# A minibinder against the ribonuclease P protein component

The target is the protein component of ribonuclease P from Desulfobacterales, part of the enzyme that trims precursor tRNA. All structures here are computer models, and every effect on binding is predicted from them rather than measured.

Target sequence: MEHTAPTIRHRFSKDDRLLARAEFVHLATNAPRVSDRYFIAFFASAKKQNSRIGITVSRKVGNAVTRNRIKRLAREFFRHHRNMLTRPLDVHLIAKREAAGSGGQTVFLSLENIFRRIESFKK

Starting design: DEEALLIATAQLNAVSGIDIEPDKKGDDFIIILYSEDPDDEGEDGEPELVVENLTFDQFLSVLFKLVKKEIGEENAKKLIKPIAEYFESQ

Predicted starting complex, target first:
């Protein structure tokens, strides 16, 4: 019997990911940014009704374990804190070298700061 | 500066859907292409392609060739430009 799961597990889904090339081109060429010591975020109004995030961690930041950990932390943050963005936004988040070795609390505080600054951005 | 290269490389890779690592080693340039699914969880994959000992002009030509077929000539020029500017300024 297939378990079709009446229980929905909270997770980062494909719909939460920024995947279309046209949207990345727009963010790369026309979008404002905020950054701090650990991350850089480009953001623009989303064409869909929900905010989405694309996360890039360069190999210069660390090995695969480190990069996957940073991506997982960022996805977890987005899953729980996306409502900080009161309008639907597309966000391209880029990790900096300093994010390597940073604890989960440090990453969450950085992302919270970044999302707060994005939300404060006029227009 | 190094942050500018990080941003430009990340944007190029996100737009093109390929995983390119451009760098300079001594007086020469290197491009490493990785063949990884963005959603995979695992150890670093083996490089798909390593092109080293490139002059600056060869480096730009290889970068352009790798991304042009994915994103077109206009986008390739736009997104390669900041990488070229970084390495030209050293």
């Amino acid at each position: 019997m297939e378990h079709t799961a009446p229980t929905i597990r909270h997770r980062f889904s494909k719909d939460d990911r920024l995947l279309a090339r046209a949207e990345f081109v727009h963010l790369a060429t026309n979008a404002p940014r905020v950054s701090d010591r650990y991350f850089i975020a480009f953001f623009a109004s989303a064409k869909k009704q929900n905010s989405r995030i694309g996360i890039t961690v360069s190999r210069k930041v660390g090995n695969a374990v480190t990069r996957n950990r940073i991506k997982r932390l960022a996805r977890e943050f987005f899953r729980h804190h996306r409502n900080m963005l009161t309008r639907p936004l597309d966000v391209h988040l880029i990790a900096k070298r300093e994010a390597a070795g940073s604890g989960g609390q440090t990453v969450f505080l950085s992302l919270e700061n970044i999302f707060r600054r994005i939300e404060s951005f006029k227009k | 500066d190094e942050e500018a290269l990080l941003i430009a490389t990340a944007q190029l890779n996100a737009v093109s859907g390929i995983d390119i690592e451009p760098d300079k080693k001594g007086d020469d340039f290197i491009i490493i292409l990785y063949s990884e699914d963005p959603d995979d969880e695992g150890e670093d994959g083996e490089p798909e392609l390593v092109v080293e000992n490139l002059t600056f002009d060869q480096f730009l030509s290889v970068l352009f060739k790798l991304v042009k077929k994915e994103i077109g000539e206009e986008n390739a020029k736009k997104l390669i430009k900041p990488i070229a500017e970084y390495f030209e300024s050293q």

The 90-residue binder lays its first helix across a strand surface and a neighbouring helix of the target. Leu6, Ile7, Ala10, Gln11, Ala14 and Val15 meet a largely nonpolar patch that includes target Phe24, Ile40, Phe42 and Ile94. Around it, acidic side chains pair with target Arg21, Arg59, Lys60, Arg67, Lys96 and Arg97.

Each round alters the template, the best design so far. Residues belong to the binder unless identified as the target's.

## Round 1: Leu6Phe

Leu6, in the first helix, packs against target Ile94 and Lys96. With phenylalanine there, the design ranks about the same, and the template stands. The ring lies against target Ser58, Lys60 and Val61 instead. Asp37 gains salt bridges while Glu2 loses its pairing with target Arg97, so gains and losses may cancel.

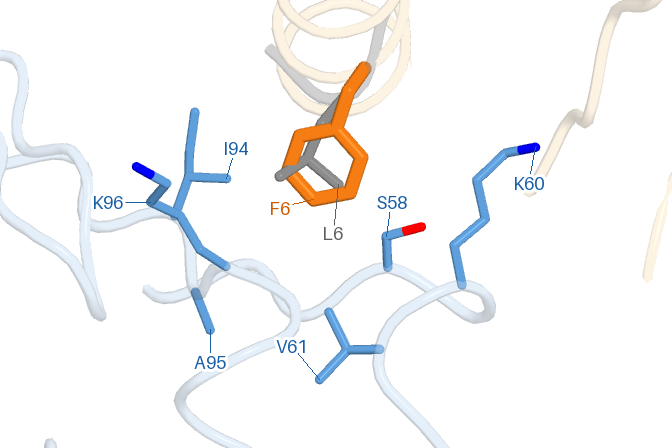
Leu6Phe with target Ser58, Lys60, Val61, Ile94 and Lys96; in the close-ups, old side chains are gray, new ones orange and target residues blue. Only one of the repeated predictions is pictured each time, with dashes for its possible hydrogen bonds; the discussion ignores those that don't recur across predictions.

## Round 2: Ile71Leu

Ile71, in the second helix, has no consistent contact with the target. The substitution leaves the ranking essentially unchanged and is not kept. Leucine reaches target Val25, but Glu2 loses its salt bridge to target Arg97. An extra peripheral contact apparently adds little.

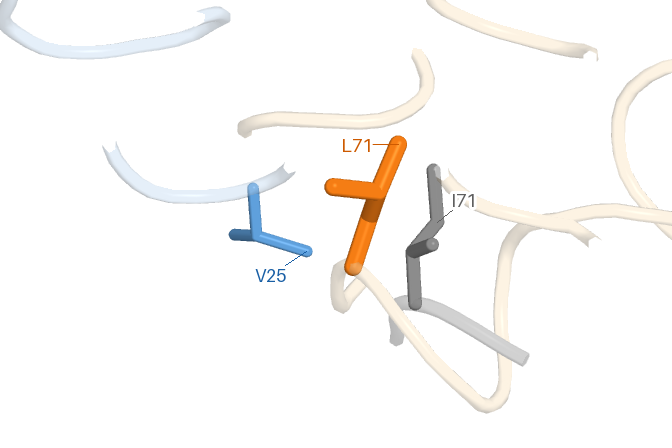
Ile71Leu near target Val25, with the old binder superimposed on the new pose.

## Round 3: Ala10Gly

Ala10 sits midway along the first helix, against target Thr56 and Ile94. The glycine variant is a far poorer predicted binder and is discarded. It cannot be placed reliably on the target. Removing the methyl group probably leaves a gap and makes the helix more flexible.

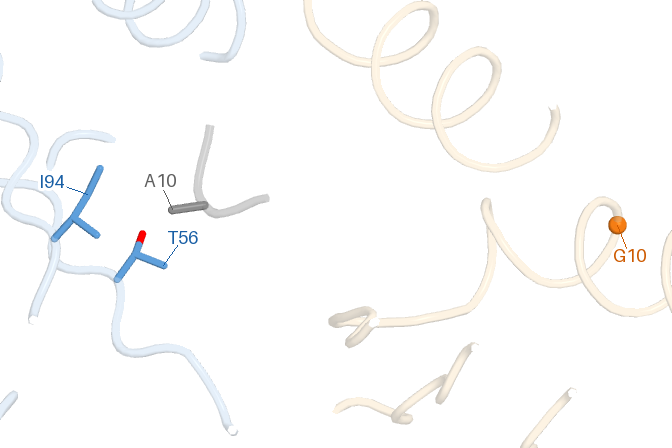
Ala10Gly with target Thr56 and Ile94, the variant superimposed on the earlier design's pose.

## Round 4: Leu6Ala/Ala10Val

Both positions touch target Ile94; Leu6 also meets target Lys96, and Ala10 target Thr56. The pair ranks far worse and is dropped. No dependable binding arrangement emerges. Alanine may remove useful packing, or branched valine may crowd a snug site, but the effects cannot be separated.

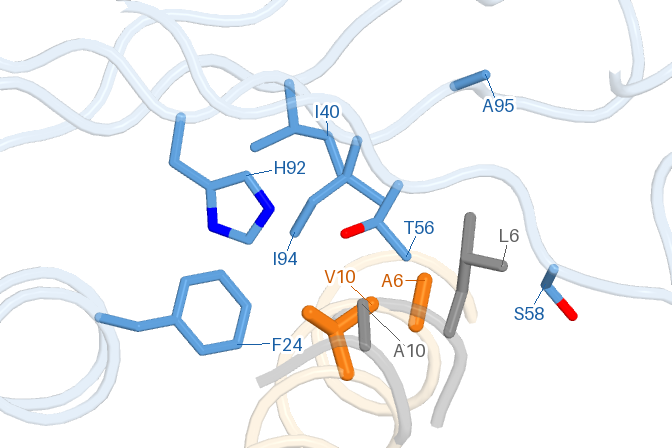
Leu6Ala/Ala10Val with target residues including Phe24, Ile40, Thr56 and Ile94.

## Round 5: Val15Asp

Late in the first helix, Val15 packs on target Phe24 and Val25, and its backbone hydrogen-bonds to target Arg21. Aspartate makes a much poorer predicted binder, so valine stays. The variant's position on the target is uncertain. Despite the nearby arginine, a carboxylate is probably costly to strip of water against these nonpolar side chains.

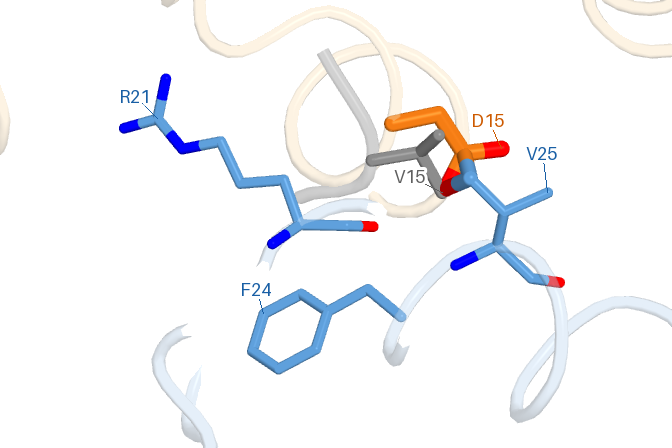
Val15Asp with target Arg21, Phe24 and Val25.

## Round 6: Glu21Gly/Asp39Glu

Glu21, on the first strand, forms a salt bridge with target Lys60, while the loop residue Asp39 only grazes target Arg17. The variant ranks level with the template and is not adopted. Gly21 makes no lasting contact, and Glu39 remains marginal. The exposed salt bridge seems dispensable, though a new hydrogen bond from Tyr34 to target Arg59 may compensate.

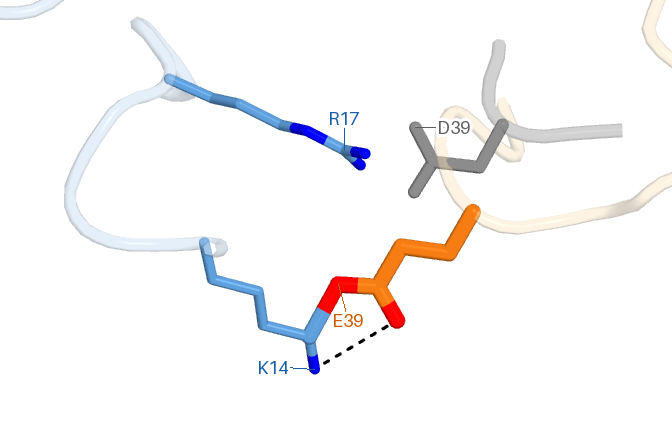
Asp39Glu with target Lys14 and Arg17.

## Round 7: Ile7Phe

Ile7 rests on Ile40 and Phe42 of the target's strand surface. With phenylalanine the design ranks far worse, and the template is retained. The models offer no trustworthy placement. A rigid ring is probably too bulky for the space that isoleucine fills.

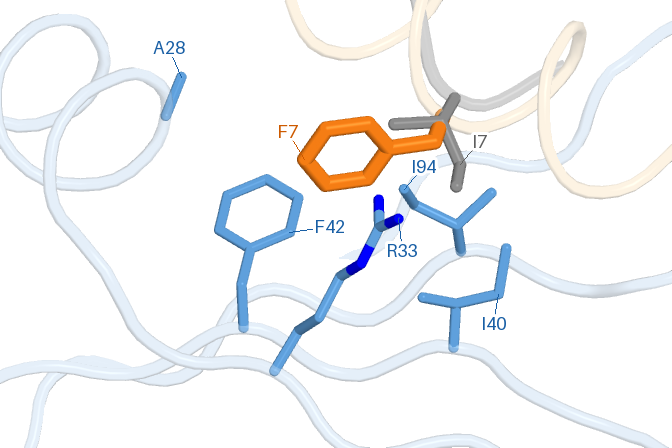
Ile7Phe with target Ala28, Arg33, Ile40, Phe42 and Ile94.

## Round 8: Val15Ala

This substitution shortens the side chain lying against target Phe24 and Val25. The result is a better predicted binder and becomes the template.

Ala15 keeps only the contact with target Phe24, giving up target Val25 and the backbone hydrogen bond to target Arg21. Elsewhere, Asp37 gains salt bridges to target Arg59 and Arg67, Asp44 meets target Asn63, and Leu6 leaves target Ile94 and Lys96. Alanine favors helices and, unlike aspartate, is nonpolar; its small size may also let the helix settle more comfortably.

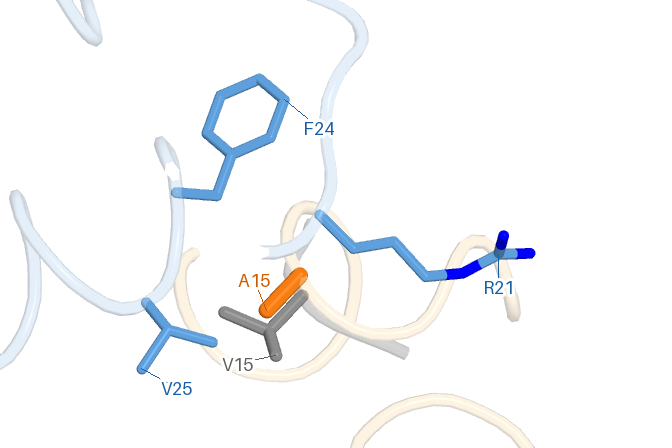
Val15Ala with target Arg21, Phe24 and Val25.

## Round 9: Leu5Trp/Leu6Gly

In the first helix, Leu5 brushes target Lys60, and Leu6 now packs on target Ser58. The double substitution ranks much worse and is set aside. Trp5 packs on target Lys60, but Gly6 has no stable contact and Asp37 loses its salt bridges. Lost packing and a looser helix at position 6 are plausible causes, although tryptophan may share the blame.

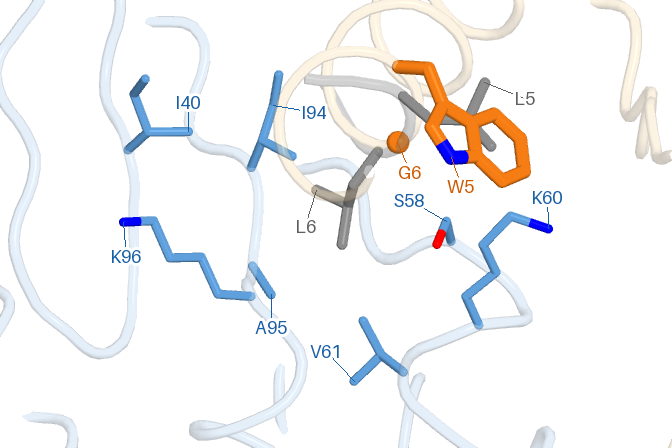
Leu5Trp/Leu6Gly with target residues including Ser58, Lys60, Val61 and Ile94.

## Round 10: Gly17Asp/Asp23Tyr

Gly17, in a loop, lies just within reach of target Arg21, and Asp23, on the first strand, only skims target Lys60. The ranking hardly moves, so neither substitution is carried forward. Asp17 stays marginal and Tyr23 finds no regular partner, suggesting that both positions are peripheral. New hydrogen bonds from Glu21 to target Ser58 and Arg59 bring no evident benefit.

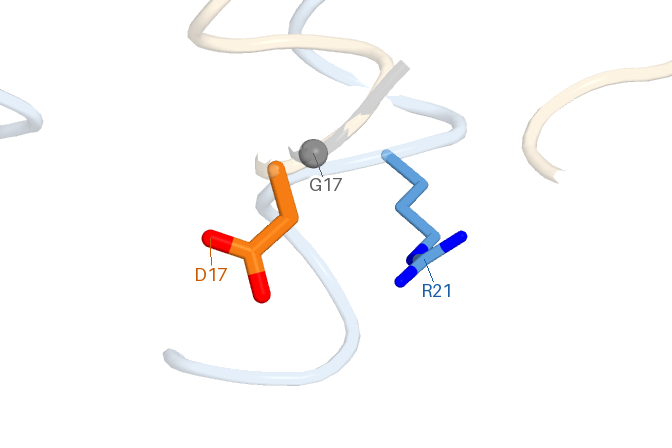
Gly17Asp with target Arg21.

## Round 11: Ile7Leu/Glu43Gln

Ile7 packs on target Ile40 and Phe42, whereas Glu43, in a loop, scarcely meets target Ala64. This combination is a poorer predicted binder and is not kept. Both new residues have the same neighbours as before, and Glu3 gains packing on target Lys96, so the contacts do not explain the decline. Altered shape at position 7 or lost negative charge at 43 could be responsible.

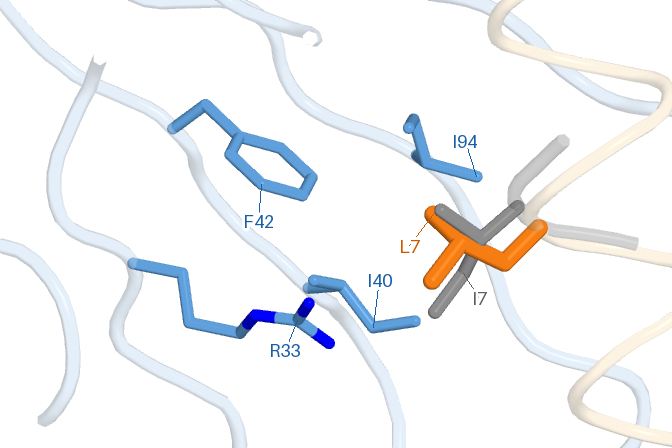
Ile7Leu with target Arg33, Ile40, Phe42 and Ile94.

## Round 12: Ile7Leu

Here the isoleucine against target Ile40 and Phe42 is replaced on its own. The design ranks worse, and Ile7 stays. Leucine touches the same residues, and added packing by Glu3 and Leu5 does not make up the difference. Ile7Leu is thus sufficient for a decline. Taken with the phenylalanine result, this suggests a site sensitive to shape as well as greasiness.

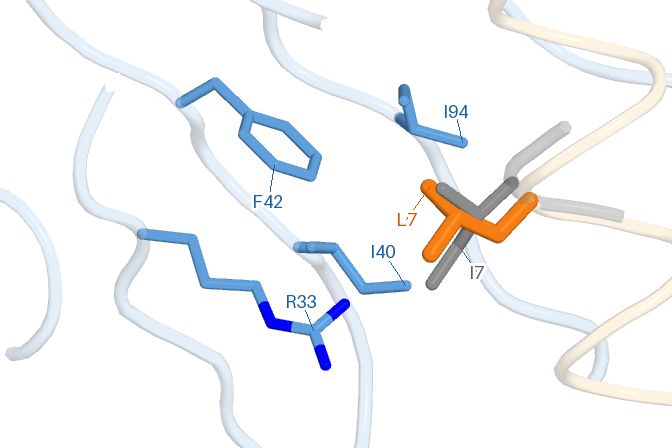
Ile7Leu alone, with target Arg33, Ile40, Phe42 and Ile94.

## Round 13: Asp37Asn

The loop residue Asp37 forms salt bridges with target Arg59 and Arg67. Its neutral counterpart gives a comparable predicted binder, and the template is unchanged. Asn37 holds no persistent contact, while the Gly42 backbone gains a hydrogen bond to target Asn68. The lost bridges may be worth little, which casts doubt on them as the source of the gain in round 8.

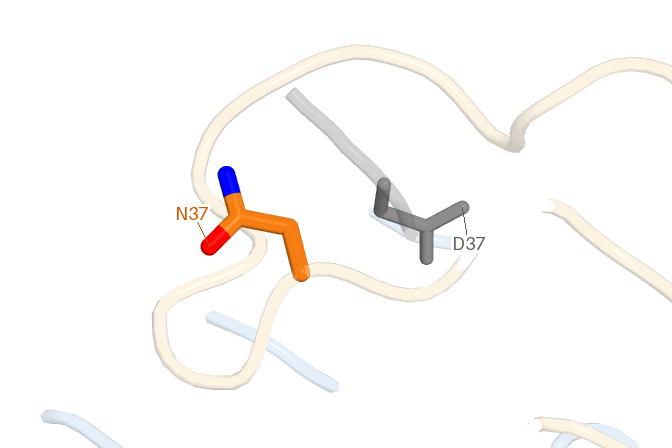
Asp37Asn, with the old binder superimposed on the new pose and no target residue close enough to draw.

## Round 14: Glu3Asp/Asp44Glu

Glu3, at the start of the first helix, pairs with target Lys96. Asp44, in a loop, packs on target Asn63 and Ala64, hydrogen-bonds to the latter's backbone and pairs with target Arg67. The variant ranks better, and both substitutions enter the template.

Asp3 packs on target Lys96 and forms a salt bridge with target Arg97. Glu44 leaves target Asn63 but keeps the other contacts and adds a bridge to target Arg59. Leu5 also packs on target Lys60. Both charges are preserved, so better-matched reach is a likely explanation, though neither substitution can be credited alone.

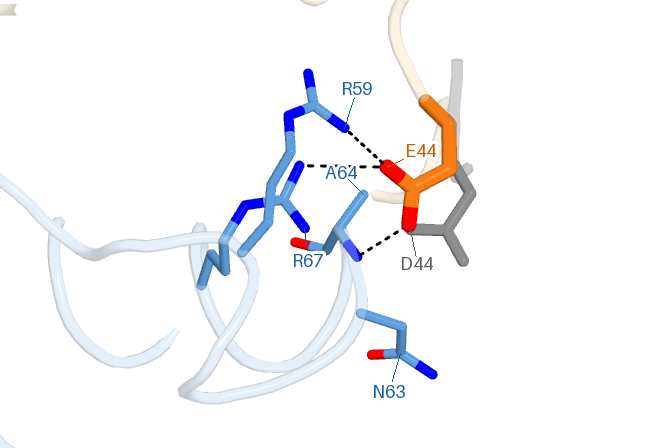
Asp44Glu with target Arg59, Asn63, Ala64 and Arg67.

## Round 15: Lys24Glu

Lys24, on the first strand, has no steady partner on the target. Reversing its charge yields a poorer predicted binder, which is discarded. Glu24 forms a salt bridge with target Lys60, but the binder shifts. Leu5 loses target Lys60, Leu6 trades target Ser58 for Ile94, and Asp3 trades target Lys96 for Ile40. The new charge pair may draw the helix out of a better fit.

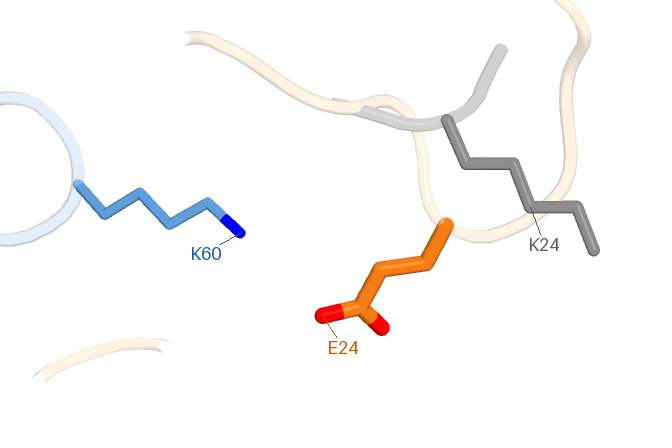
Lys24Glu with target Lys60.

## Round 16: Asp37Asn

Asp37 still pairs with target Arg59 and Arg67, now alongside Glu44. With asparagine the design ranks much like the template, so aspartate remains. Asn37 again loses contact, while Asp23 pairs with target Lys60 and Ile7 reaches target Ile94. Glu44 may be enough to satisfy the arginines.

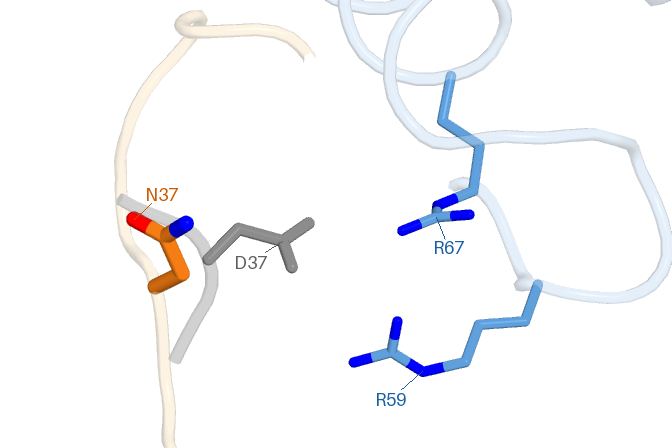
Asp37Asn with target Arg59 and Arg67.

## The final design and what the target favors

The best design is the template from round 14, carrying Glu3Asp/Val15Ala/Asp44Glu. It is a far better predicted binder than the start, and its interface is modelled with confidence.

Final design: DEDALLIATAQLNAASGIDIEPDKKGDDFIIILYSEDPDDEGEEGEPELVVENLTFDQFLSVLFKLVKKEIGEENAKKLIKPIAEYFESQ

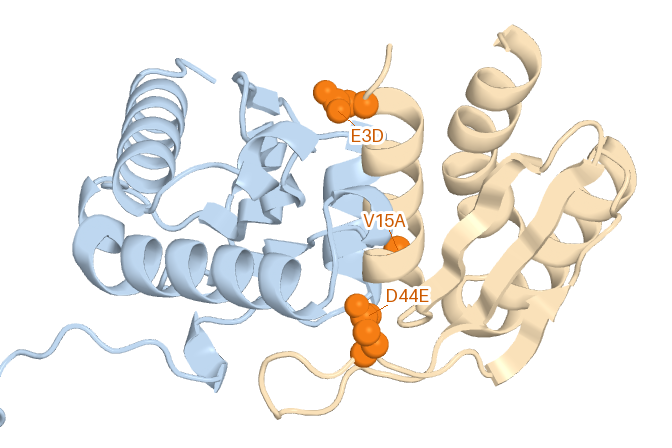
The final complex, with the target pale blue, the binder pale orange and side chains that differ from the start as orange spheres.

The predictions favor a closely fitted first helix: isoleucine at 7 against target Ile40 and Phe42, alanine at 10 against target Thr56 and Ile94, and alanine at 15 against target Phe24. Gln11 and Ala14 complete this face but were not varied. Position 6 accepts leucine or phenylalanine; both variants that shrank it ranked far worse, though each carried another substitution.

Around this core, the models favor acidic side chains of suitable length, with Asp3 near target Lys96 and Arg97 combined with Glu44 between target Arg59 and Arg67. The salt bridges from positions 21 and 37 appear optional. The predictions argue against phenylalanine or leucine at 7, glycine at 10, aspartate at 15, and glutamate at 24, where an added salt bridge comes with a shifted pose.